Minibinder design against a Bacteroidota adenylate kinase

Target, adenylate kinase from Bacteroidota: MKLIIFGASGAGTTTLAQSLGHQLGWTHLDADDYYWANTPIPYEVKVPLEERHENLRQDLEASKQVIISGSLVTWGKYWLQAFDLGIFLRIPHEVRMERLKQREIDRYGKALESEYRQKKMHEFLTWASQYDDPSFASRNISQHRRWIELLECEVLEIDGDFTNEARMQKVLDKIEKMKSKK

Starting binder: QDISAEELKRRNSPLTFALIVILARRAQRYGLTPEQLMAAVRKALDKNGMPESEAEALYRNTVAYLRAIAQ

All structures and binding outcomes described here came from a prediction model and were not measured.

1. Y30I, in the binder's second helix, was predicted to impair binding. Y30 had rested against N38 in a target loop, and with isoleucine the complex could not be modelled with confidence. A short, branched side chain was probably a poor substitute for the broad ring.

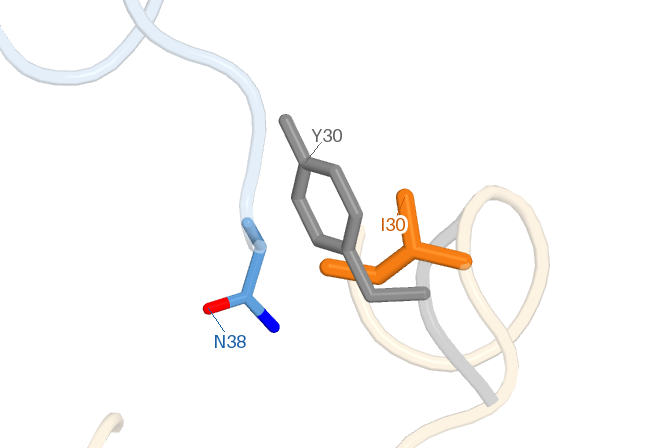
Binder mutation Y30I beside target N38, with the old side chain in gray, the new one in orange and the target in blue. The close-ups each come from a single predicted structure, whose polar contacts are dashed; only those that persist from model to model count as bonds in the text.

2. I22E, also in the second helix, was predicted to weaken binding. I22 had lain against D59 and A62 on a target helix, and the variant had no reliable placement. Glutamate would trade a nonpolar contact for a negative charge close to the acidic D59, a likely source of repulsion.

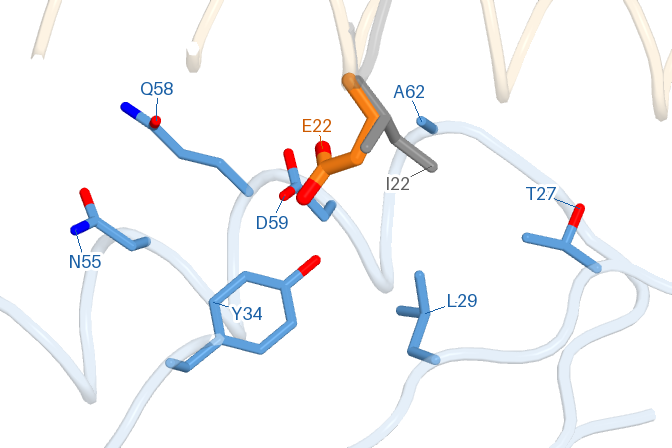
Binder I22E, overlaid on the earlier pose, with target Y34, D59, A62 and their neighbors.

3. With N48H, in the third helix, predicted affinity rose sharply, and this design became the current lead. Histidine kept the hydrogen bond that asparagine had made to the backbone of target H28 and added packing against T27 on the same strand. The ring's extra contact plausibly explained the gain, which came even though binder K47 lost its backbone hydrogen bond to H28 and its salt bridge to target D30.

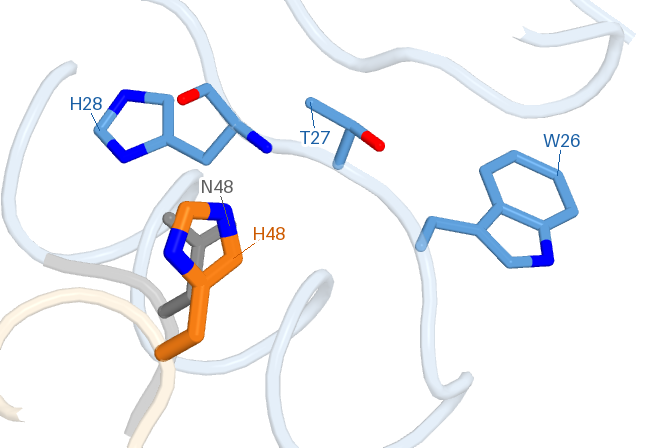
Binder N48H with target W26, T27 and H28.

4. R29L, in the second helix, was predicted to be very damaging. Arginine had packed against target N55, hydrogen-bonded to both its side chain and its backbone, and formed a salt bridge with D59. The leucine variant gave no trustworthy complex, perhaps because a shorter, wholly nonpolar side chain could not hydrogen-bond to this polar stretch of helix.

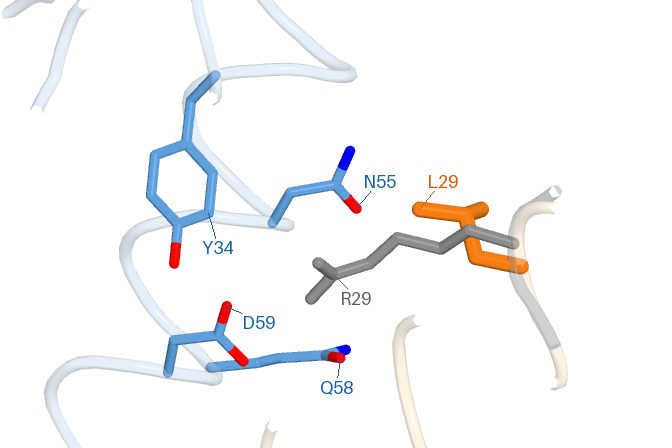
Binder R29L with target Y34, N55, Q58 and D59.

5. Predicted affinity fell with L15V, in the second helix. Leucine had contacted target G25 and T27, whereas valine touched G25 and W26, and binder K47 stopped packing against target H28. The shorter side chain seemed unable to reach T27, which may have loosened the fit along that strand.

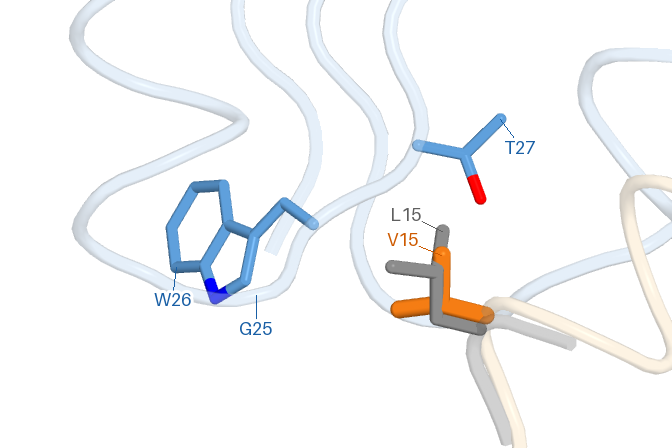
Binder L15V with target G25, W26 and T27.

6. A18M, about a helical turn further along, was predicted to impair binding severely. Alanine had only grazed target T27, A62 and S63, and methionine left the binding mode uncertain. Such light contact may have marked a narrow gap with little room for a larger side chain.

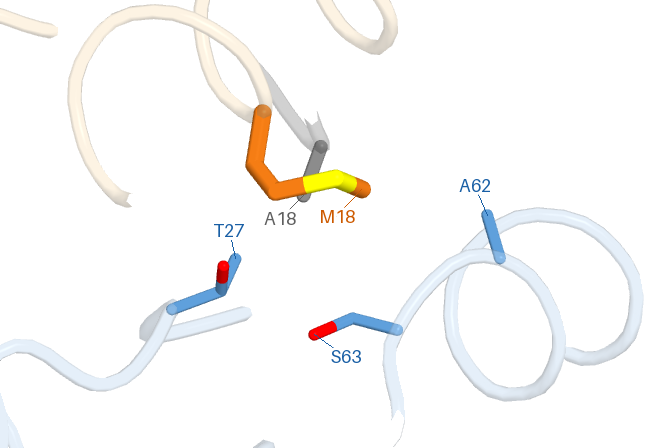
Binder A18M with target T27, A62 and S63.

7. L15Y was predicted to weaken binding greatly. In place of leucine's contacts with target G25 and T27, there was no dependable arrangement to inspect. Together with the valine result, this suggested a size preference, with tyrosine too bulky for the turn leading into the target strand.

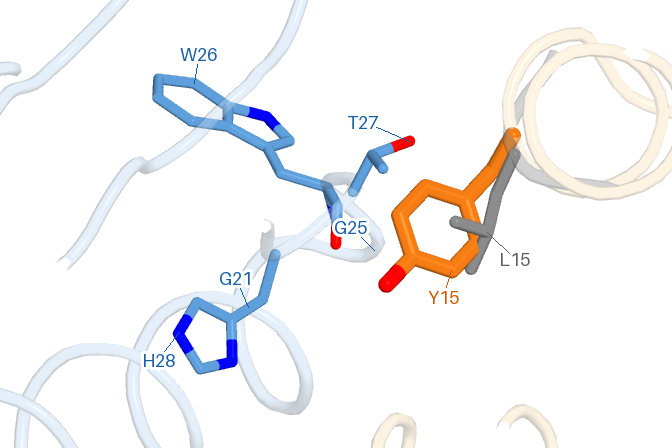
Binder L15Y, superposed on the earlier pose, with target G21, G25, W26, T27 and H28.

8. Y30F was predicted to be tolerated, with binding about unchanged, and was not carried forward. Phenylalanine kept the contact with target N38 and also touched A37. Elsewhere, binder R26 gained a hydrogen bond to the backbone of target D33, and binder R29 gained one to target Q58, without any net benefit. The ring appeared to matter more than tyrosine's hydroxyl.

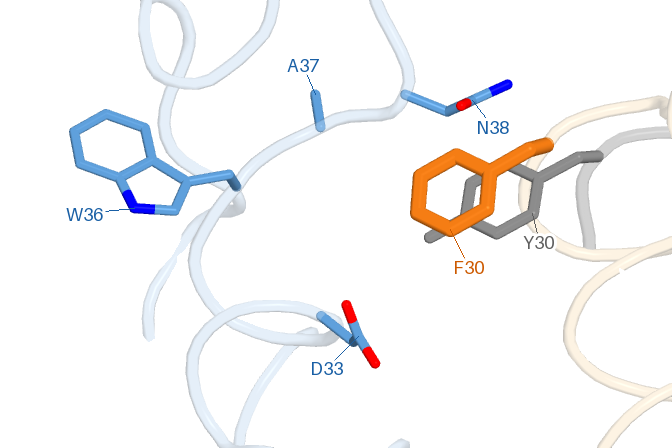
Binder Y30F with target D33, W36, A37 and N38.

9. K43Y, in the third helix, was predicted to be highly damaging. K43 had formed a salt bridge with target D33 in the starting design but only brushed it in the current lead, and the tyrosine variant could not be placed reliably. So faint a contact did not explain so large a loss, though removing a positive charge near an acidic residue or adding a rigid ring may have contributed.

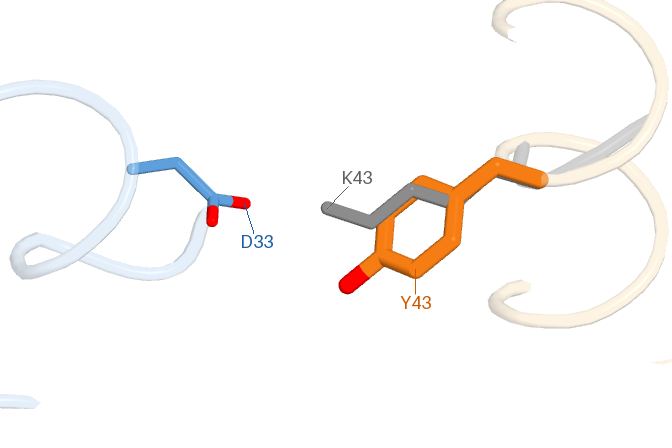
Binder K43Y, laid over the earlier pose, with target D33.

10. Predicted affinity dropped steeply with I22T. Isoleucine had packed against target D59 and A62, while threonine yielded no credible complex. Threonine kept the branching close to the backbone but was smaller and more polar, so it probably covered that surface less well.

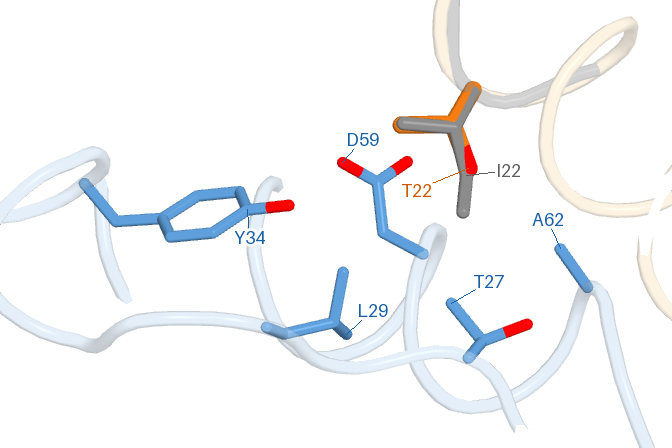
Binder I22T, overlaid on the earlier pose, with target T27, L29, Y34, D59 and A62.

11. A18I was predicted to weaken binding substantially. Where alanine had sat lightly beside target T27, A62 and S63, isoleucine left the binder's position unresolved. A flexible side chain and a branched one had now fared similarly, which pointed to their added volume as the problem.

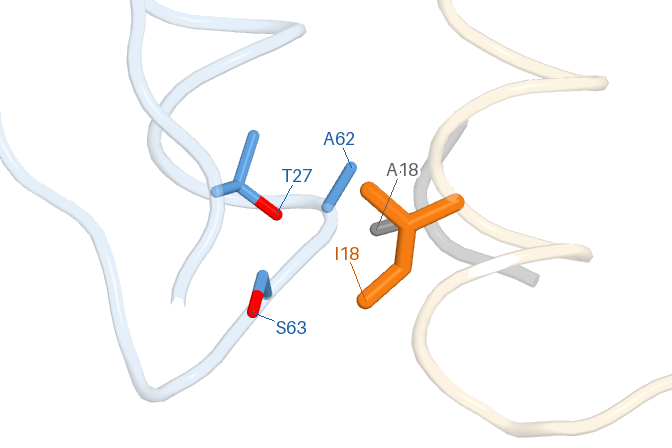
Binder A18I with target T27, A62 and S63.

12. Y30Q was predicted to impair binding. Glutamine still touched target N38, as tyrosine had, but neighboring binder R29 lost its hydrogen bonds to the side chain and backbone of target N55. Contact with N38 alone was apparently not enough, and an aromatic ring may have helped to steady this end of the helix.

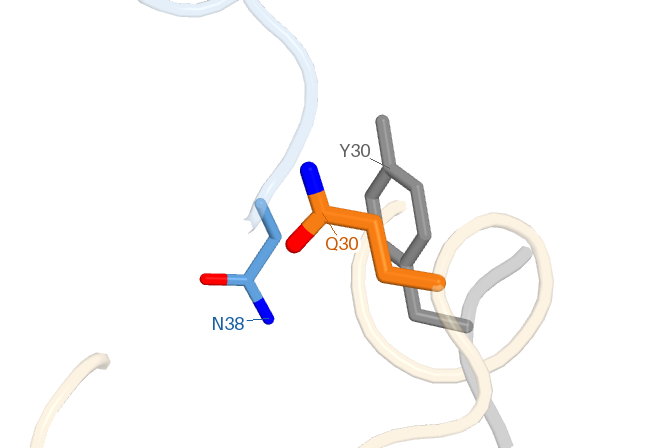
Binder Y30Q beside target N38.

13. R29Y was predicted to strengthen binding greatly and was adopted as the current lead. Tyrosine gave up arginine's hydrogen bonds to target N55 and its salt bridge to D59, but still packed against N55 and made a new hydrogen bond to E51. Binder R25 now packed against and hydrogen-bonded to N55, losing its bond to the backbone of target Q58, and binder A18 settled against target S63. Position 29 thus did not need a charge. A long side chain with a hydrogen-bonding tip, which leucine lacked, seemed to be what counted.

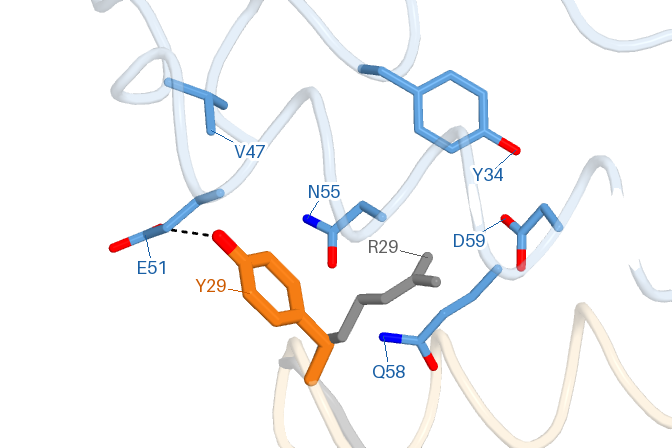
Binder R29Y with target E51, N55, D59 and nearby residues.

14. I22V was predicted to impair binding heavily. The isoleucine of the current lead still packed against target D59 and A62, but the valine variant had no convincing fit. Since valine was also nonpolar and only one carbon smaller, the site appeared to need isoleucine's full reach.

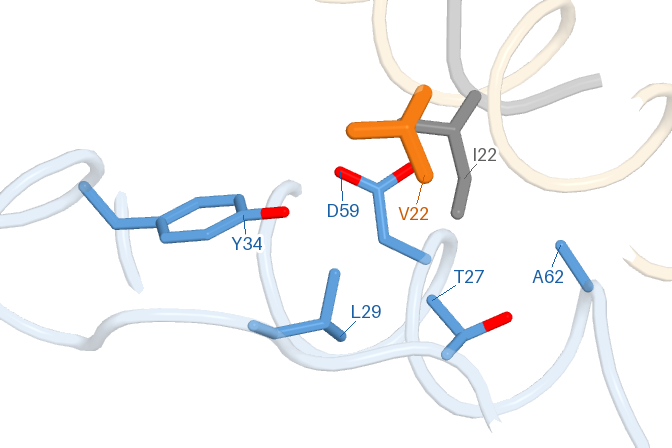
Binder I22V with target T27, L29, Y34, D59 and A62.

15. With I22K, predicted affinity fell a long way. Lysine might in principle have paired with target D59, but no well-defined complex emerged to replace isoleucine's packing on D59 and A62. Neither charge had suited this position, suggesting that close nonpolar fit mattered more than the nearby acid.

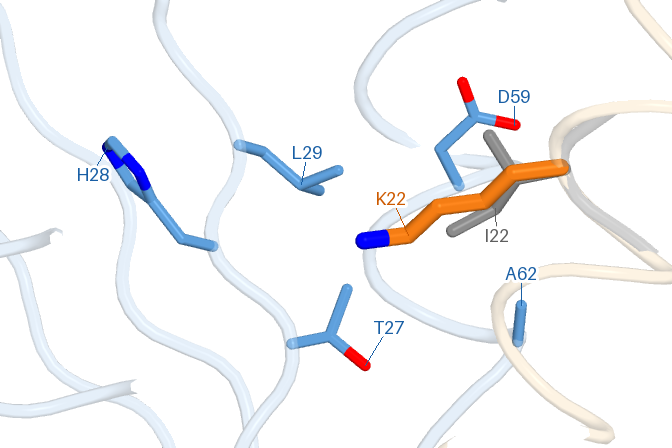
Binder I22K, superposed on the earlier pose, with target T27, H28, L29, D59 and A62.

16. Y30W was predicted to be advantageous, and the variant took over as the current lead. Tyrosine had packed only against target N38, whereas tryptophan spanned A37, N38 and V47. Binder K47 also gained a hydrogen bond to the backbone of target H28. The larger ring system probably helped by covering more of the loop surface, including the nonpolar V47.

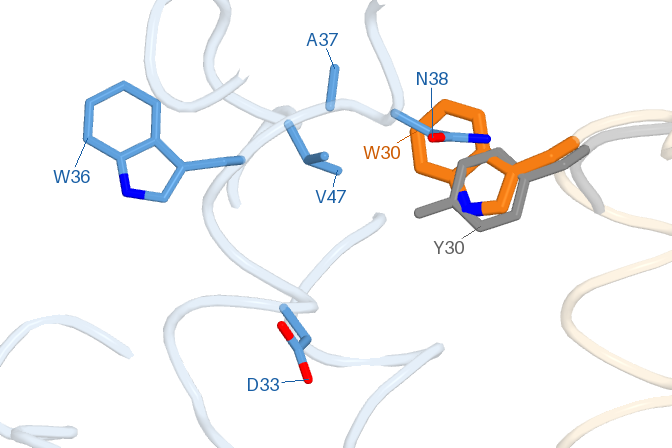
Binder Y30W with target D33, W36, A37, N38 and V47.

17. R26V, in the second helix, was predicted to weaken binding drastically. Arginine had hydrogen-bonded to target Y34 and formed a salt bridge with D59, and without it the binder could not be positioned with confidence. Valine's side chain could make neither interaction, the likely reason for the loss.

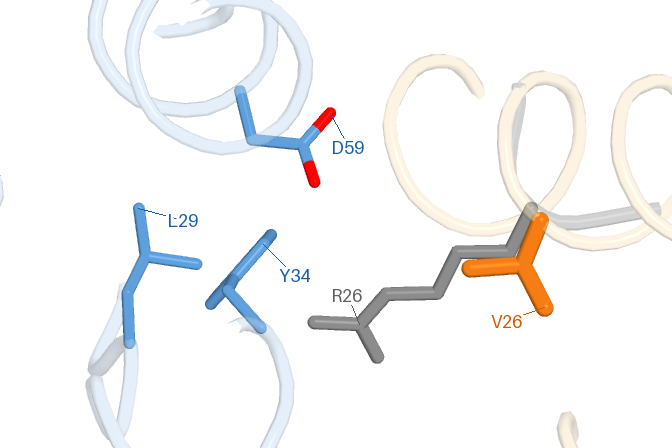
Binder R26V, laid over the earlier pose, with target L29, Y34 and D59.

The best design overall carried N48H, R29Y and Y30W. Its interface was modelled with confidence, and it was predicted to bind far better than the starting design.

Final binder: QDISAEELKRRNSPLTFALIVILARRAQYWGLTPEQLMAAVRKALDKHGMPESEAEALYRNTVAYLRAIAQ

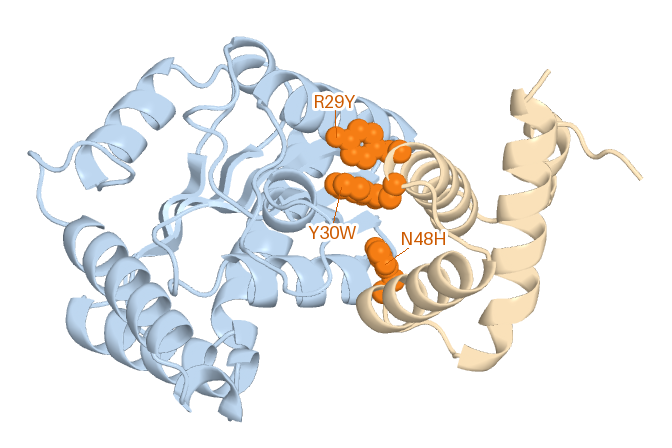
The whole final complex, with the target in pale blue, the binder in pale orange and the side chains that differ from the start as orange spheres.

The predictions favored a close nonpolar fit along the first part of the binder's second helix: leucine at 15 against target G25 and T27, a small alanine at 18 against A62 and S63, and isoleucine at 22 against D59 and A62. Binder V21 also touched A62 but was never varied. Further along, they favored long side chains able to hydrogen-bond. Binder R25, also untested, and R26 both paired with target D59, while Y29 lay on target N55 and bonded to E51. Position 30 did best with a large aromatic, tryptophan, across target A37, N38 and V47.

On the third helix, the predictions favored histidine at 48, packing against target T27 and bonding to the backbone of H28. Binder K47, left unchanged throughout, engaged target H28 and D33. They argued against added bulk at binder position 18, a smaller or bulkier residue at 15, smaller or charged residues at 22, short aliphatic side chains at 26 and 29, nonaromatic residues at 30, and tyrosine in place of K43.